# Substitutions in a minibinder against leukemia inhibitory factor

The target, leukemia inhibitory factor (LIF): MCHDVRPCKHHVFDQVRCLVSRLNMSASGLFETYLQSQGPPFTEKNLDVFCEPDHAFPPFVSRASEKKEIVINLYKIFVFFNASLDNITKDQEILHSDKEDLLRRLRNTTNNTGGLLANLTCLLCSEYKVDHVDVTYGNSSSTNNFEKKRQGCQILRKYKNVISHAAQALGHCHHKQT

The starting binder, 63 residues long: MRRRRSFSLTGTSSTTSLLFALLNIDHIRRILSEAANWGPEDFPDAKRYLRDLLEEAERRRRR

This is the structural model for those sequences.
């Protein structure tokens, strides 16, 4: 976890708050674009049948009262999301190579999730002096196209929910240019 | 003495999807009847998924 960690950027916790806010603002659009791109049976009416998160996915606890605990909980789930989003993006590049808006949204979210994870790692290693956190890495790709689409739907639905609760827990990002 | 029955919901699908199916068996049957209208590449695997989900839900309801 803490091997080769660089010094934290200025106001790194506020940067986490603002990255989470940015990811939260784009999460619904990504999910809607994803569903539209897969097509039936992946529709709003069928989400509870096809896209409910797997119990094997790491839980997210949003009601921590201490900043350190919030950061630990975010780190645990975002290790999973970072790996899972990479796999989803690779699957979708094969399945939907011509859907430029979908692929752009996936790549942007994956990149921003990687940046968020780097800031969380810096907080844990350098500011909170936490050098180990037990984590579950994301799942590998499925073997058939339907399950690749369904796994992506499950993960992006959980991602949308988690990022919304994370934004609520961290509070509003204050932009200087308001 | 009270007997406790344990459920394992992890064998064929996510626990939440199976819980939904247990409460909505007729809805799952309607979705399955529409499966022929889905993309041909996904139809066999999607149908298998729904059929497995429905069979597990019906088995648990009837036992």
């Amino acid at each position: 976890m803490c091997h080769d960690v660089r010094p934290c950027k200025h106001h790194v916790f506020d940067q986490v708050r603002c990255l989470v806010s940015r990811l939260n603002m784009s999460a619904s659009g990504l999910f809607e674009t994803y569903l539209q791109s897969q097509g039936p049976p992946f529709t709003e009416k069928n989400l509870d049948v096809f896209c409910e998160p797997d119990h094997a996915f790491p839980p997210f606890v949003s009601r921590a009262s201490e900043k350190k605990e919030i950061v630990i909980n975010l780190y645990k789930i975002f290790v999973f999301f970072n790996a899972s989003l990479d796999n989803i993006t690779k699957d979708q590049e094969i399945l939907h190579s011509d859907k430029e808006d979908l692929l752009r949204r996936l790549r942007n979210t994956t990149n921003n999730t990687g940046g968020l994870l780097a800031n969380l790692t810096c907080l844990l290693c350098s500011e909170y002096k936490v050098d180990h956190v037990d984590v579950t890495y994301g799942n590998s790709s499925s073997t058939n196209n339907f399950e690749k689409k369904r796994q992506g739907c499950q993960i992006l639905r959980k991602y949308k929910n988690v990022i919304s609760h994370a934004a609520q827990a961290l509070g509003h990002c204050h932009h200087k240019q308001t | 003495m009270r007997r406790r029955r344990s459920f394992s919901l992890t064998g064929t699908s996510s626990t939440t999807s199976l819980l939904f199916a247990l409460l909505n068996i007729d809805h799952i049957r309607r979705i399955l009847s529409e499966a022929a209208n889905w993309g041909p590449e996904d139809f066999p695997d999607a149908k298998r998924y729904l059929r497995d989900l429905l069979e597990e839900a019906e088995r648990r309801r009837r036992r």

The site combines two stretches of LIF, one running from Pro40 through Val49 and Phe50 to His55, the other from Asn144 through Phe146 to Arg150. Below, target residues carry the label LIF, and all others are the binder's. The structures and outcomes all come from a prediction model, so real binding may differ.

## Step 1: Thr16→Tyr + Leu19→Trp + Trp38→Phe

Relative to the start, predicted affinity is neither raised nor lowered. Tyr16 loses threonine's contact with LIF Glu52, and Trp19 finds no steady partner. In the loop, Phe38 covers LIF Pro41 but gives up LIF Pro40, which gains a backbone hydrogen bond to Gly39. These changes may cancel, and the starting design stays.

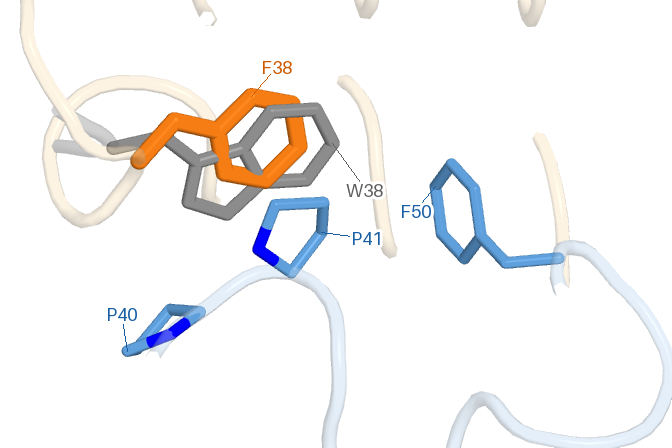
Trp38→Phe near LIF Pro40, Pro41 and Phe50, with the old side chain gray, the new one orange and the target's residues blue. Only one of the repeated predictions is pictured each time, with dashes for its possible hydrogen bonds; a bond that most other predictions lack is treated as absent in the text.

## Step 2: Ser14→Ala + Asp45→Glu + Ala46→Gly

This set matches the start in modelled binding and is not kept. Glu45 lies against LIF Asn144 and Phe146, as aspartate does. The smaller Ala14 and Gly46 only graze their former partners, LIF Asp54 and Phe146, while a shift in pose brings Glu41 against LIF Asn145.

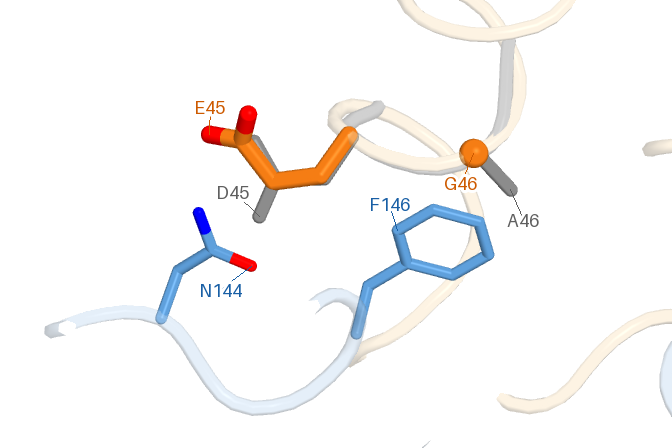
Asp45→Glu and Ala46→Gly beside LIF Asn144 and Phe146.

## Step 3: Thr15→Ile + Phe20→Tyr + Leu50→Glu

Here the substitutions sharply lower predicted binding, and are dropped. In the start, Thr15 hydrogen-bonds to LIF His55, Phe20 rests on LIF Asp48 and Val49, and Leu50 meets LIF Phe50. The variant cannot be placed reliably. A carboxylate against that last aromatic ring is a plausible cost, though the other changes may contribute.

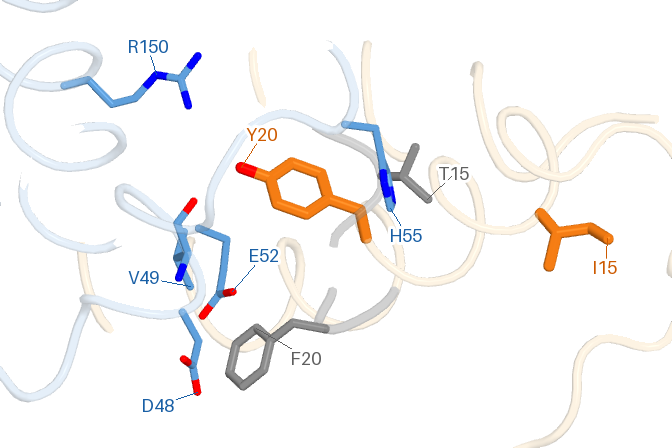
Phe20→Tyr and Thr15→Ile, overlaid on the earlier pose, near LIF Asp48, Val49 and His55.

## Step 4: Phe7→Tyr + Thr15→Arg

Computed binding remains comparable, so the start still stands. Arg15 forfeits the hydrogen bond to LIF His55, perhaps offset by a new one from the Ser13 backbone to LIF Asp54. Loop position 7, previously free, now just brushes LIF Ala56.

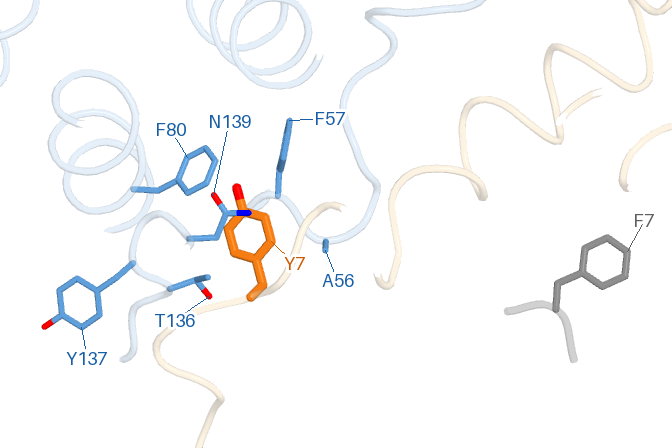
Phe7→Tyr near LIF Ala56 and Phe57, with the old binder overlaid on the new pose.

## Step 5: Asp42→Glu + Tyr49→Arg + Leu53→Ile

The predicted effect on binding is unfavorable, and the set is discarded. All three positions lie on helix 3. Asp42 normally pairs with LIF Lys149, while Tyr49 nestles among LIF Val49, Phe50, Phe146 and Arg150, hydrogen-bonding to the first and last. Leu53 is peripheral. Arginine would remove the ring and put a positive charge near LIF Arg150, but without a trustworthy pose this explanation is an inference.

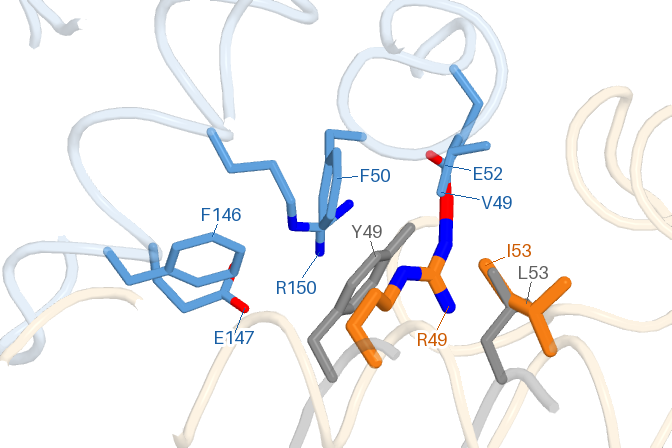
Tyr49→Arg and Leu53→Ile near LIF Val49, Phe50, Phe146 and Arg150.

## Step 6: Phe7→Tyr + Leu22→Arg + Trp38→Phe

This variant's modelled affinity is higher, making it the best design so far. Arg22 forms a salt bridge from helix 1 to LIF Glu52, where leucine has no steady contact. Phe38 keeps only LIF Pro41, and Tyr7 is free. The pose shifts, releasing Thr16 and Phe20 from the target. The bridge is an attractive explanation, since the other two substitutions appear in neutral steps, but it is not tested alone.

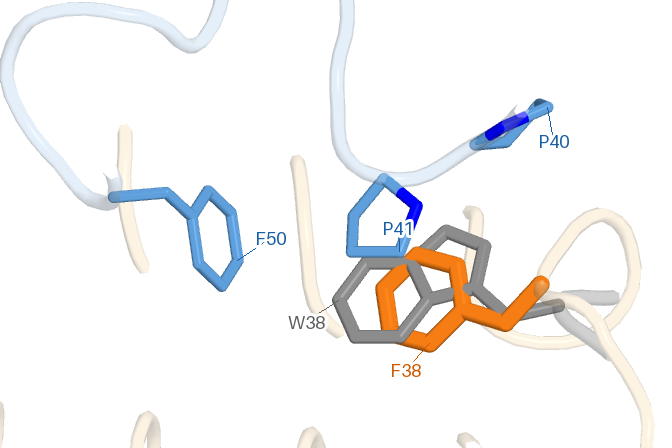
Trp38→Phe beside LIF Pro40, Pro41 and Phe50.

## Step 7: Phe38→Val + Asp42→Glu + Asp45→Ala + Tyr49→Leu

Relative to the step 6 design, expected affinity is greatly lowered, and nothing is kept. No dependable pose emerges. The set shrinks Phe38, which covers LIF Pro41, along with Asp45 and Tyr49, which both touch LIF Phe146. Lost packing probably matters, and leucine cannot supply tyrosine's hydrogen bonds.

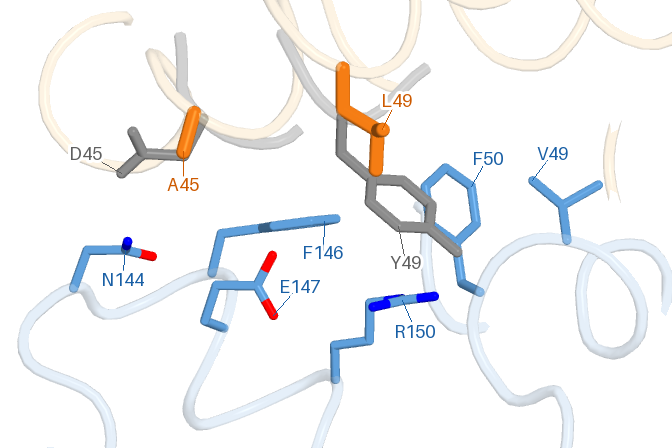
Tyr49→Leu and Asp45→Ala near LIF Phe50, Asn144, Phe146 and Arg150.

## Step 8: Thr15→Arg + Leu19→Trp

This pair outperforms the best design so far in predicted binding and is carried forward. Leu19 merely skims LIF Asp48, whereas the broad indole of Trp19 lies against LIF Glu52 in a shifted pose. Arg15 lets go of LIF His55. Both substitutions appear earlier in neutral sets, so their value seems to depend on the surrounding sequence.

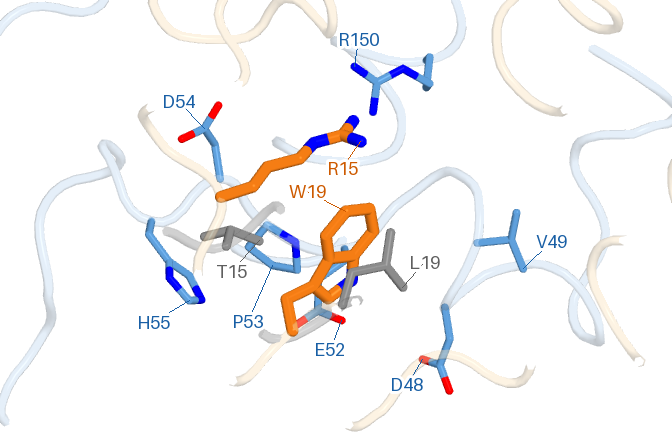
Thr15→Arg and Leu19→Trp near LIF Asp48, Glu52 and His55.

## Step 9: Ser6→Lys + Ala35→Ser + Ala46→Gly

Here the substitutions raise computed binding, and all three stay. Lys6 gains only a glancing contact with LIF Thr143, Ser35 has none, and Gly46 largely withdraws from LIF Phe146. In the shifted pose, Tyr49 stops packing against LIF Val49 but still bonds to its backbone, and Trp19 hydrogen-bonds to the LIF Asp48 backbone. Arg15 pairs with LIF Glu52, although it also nears the positive LIF Lys158. These mixed changes do not clearly explain the gain.

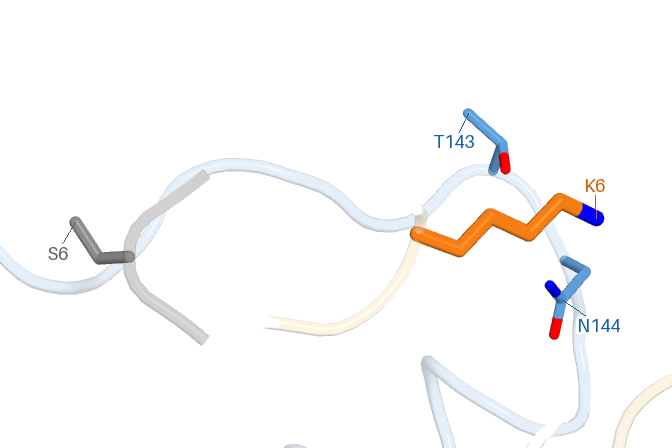
Ser6→Lys near LIF Thr143 and Asn144, with the old binder overlaid on the new pose.

## Step 10: Gly46→Pro + Leu50→Val + Leu53→Phe

Predicted binding deteriorates severely, so the step 9 design stays. With the pose uncertain, the causes are conjecture: proline may distort helix 3, valine may fall short of LIF Phe50, and phenylalanine may crowd the spot where Leu53 grazes LIF Val49.

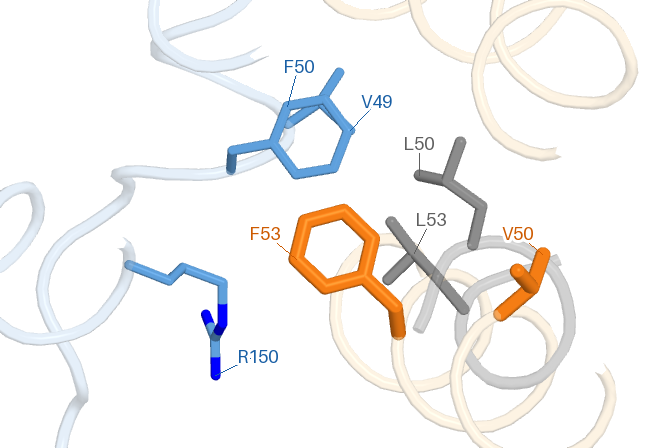
Leu53→Phe and Leu50→Val near LIF Val49, Phe50 and Arg150.

## Step 11: Leu23→Glu + Phe38→Tyr + Tyr49→Met

The modelled effect on binding is strongly unfavorable, and the set is dropped. There is no reliable complex to inspect, but methionine cannot reproduce Tyr49's ring packing or its hydrogen bond to LIF Val49. Glu23 may also repel LIF Asp48, which leucine brushes, while Tyr38 adds a hydroxyl to the ring that covers LIF Pro41.

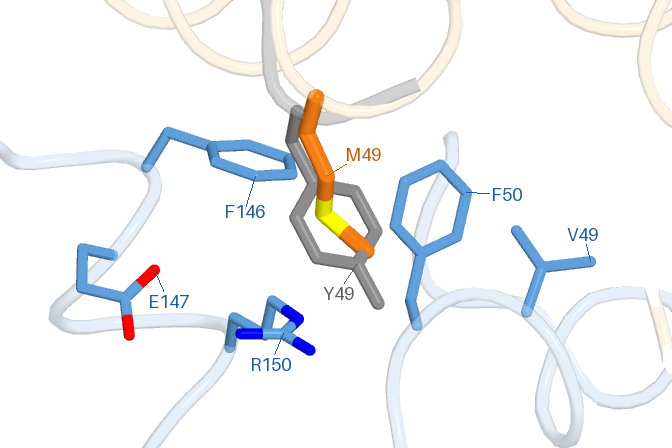
Tyr49→Met near LIF Val49, Phe50, Phe146 and Arg150.

## Step 12: Trp19→Tyr + Asp42→Lys + Tyr49→Asn + Leu53→Met

This variant's expected affinity is far lower than that of the best design so far, and it is set aside. Its placement is uncertain. Lys42 would turn the salt bridge with LIF Lys149 into a repulsion, and Asn49 is probably too small to span LIF Phe50 and Phe146. The indole lying on LIF Glu52 disappears too.

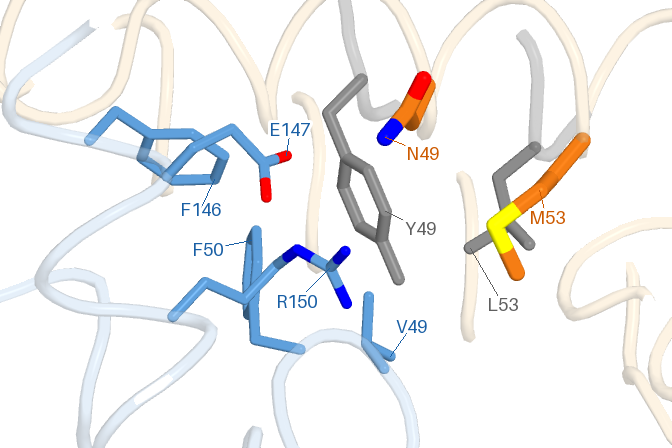
Tyr49→Asn and Leu53→Met, overlaid on the earlier pose, near LIF Val49, Phe50 and Phe146.

## Step 13: Arg15→Ile + Trp19→Arg + Phe43→Glu

Relative to the step 9 design, which stays, predicted affinity is essentially unchanged. As the pose shifts, Ile15 trades the bridge to LIF Glu52 for packing against LIF Pro53 and Ala56. Arg19 bonds to the backbone of LIF Val49 instead of LIF Asp48 and pairs with LIF Asp54, but approaches the like-charged LIF Arg150. Tyr49 regains a hydrogen bond to that arginine, and position 43 remains free. Gains and losses apparently balance.

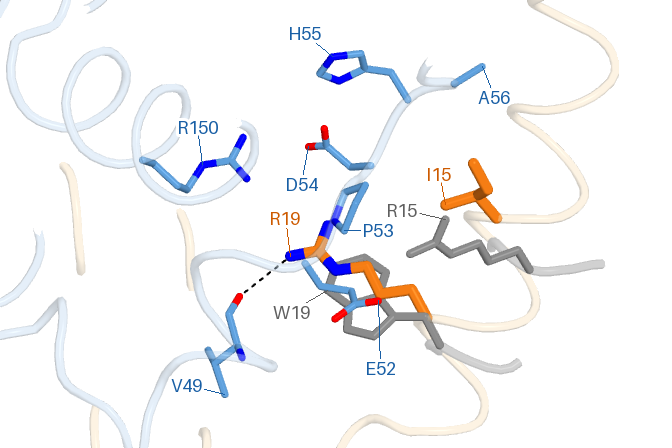
Trp19→Arg and Arg15→Ile near LIF Val49, Pro53, Asp54 and Arg150.

## Step 14: Arg15→Phe + Leu50→Met

This pair underperforms the best design so far in computed binding and is not kept. The pose shifts, and Phe15 only skims LIF Arg150, with no bridge to LIF Glu52. Met50 retains LIF Phe50 and adds LIF Val49. Step 13 loses the same bridge without a net penalty, so the contacts leave the cause open.

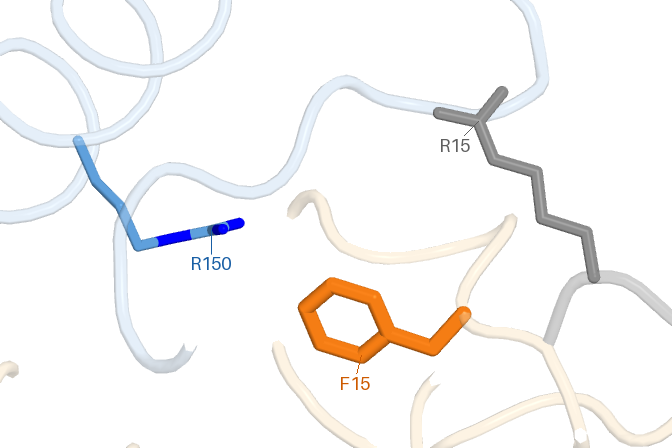
Arg15→Phe near LIF Arg150, with the old binder overlaid on the new pose.

## Step 15: Ile25→Leu + Ser33→Ala + Phe43→Arg + Arg51→Leu

Here the substitutions raise predicted binding, and all are kept. None of these positions on helices 2 and 3 steadily touches LIF before or after, so direct contacts offer no explanation. Leucine and alanine favor helices more than isoleucine and serine do, which may steady helix 2.

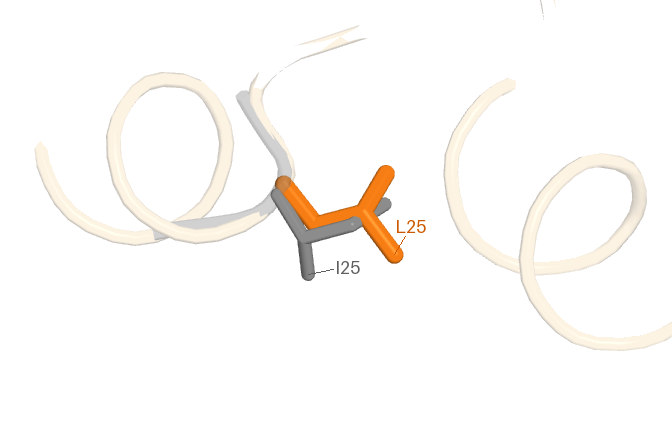
Ile25→Leu, with no target residue close enough to draw.

## The final design

The best design overall combines steps 6, 8, 9 and 15: MRRRRKYSLTGTSSRTSLWFARLNLDHIRRILAESANFGPEDRPDGKRYLLDLLEEAERRRRR

Its predicted binding is far better than the start's, and its interface is modelled with confidence.

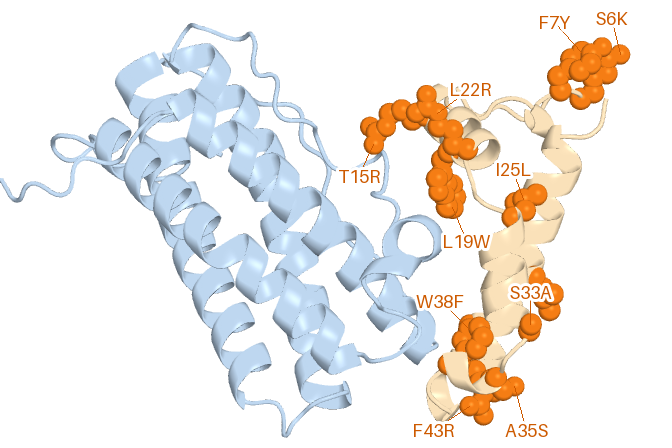
The final complex, with LIF pale blue, the binder pale orange and side chains that differ from the start as orange spheres.

## What this target wants from a binder

The predictions favor an interface centered on helix 3. Tyrosine at 49 offers a ring to LIF Phe50, Phe146 and Arg150 and a hydrogen bond to the LIF Val49 backbone. Leucine at 50 covers LIF Phe50, acidic residues at 41 and 42 pair with LIF Lys149, and Asp45 rests on LIF Asn144 and Phe146.

Around this core, they favor an aromatic residue at 38 over LIF Pro41, with Gly39 bonding to the LIF Pro40 backbone. Helix 2 supplies hydrophobic Ile28 and Ile31 against LIF Val49 and Asn46, while His27 hydrogen-bonds to LIF Lys45 and Asn46. On helix 1, tryptophan at 19 suits LIF Asp48 and Glu52, although arginine is tolerated in one combination.

The predictions argue against replacing Tyr49 or Leu50, and probably against proline in helix 3 or a positive charge at 42. Every variant with such a change loses modelled binding, but each carries other substitutions too, so no single residue's share is established.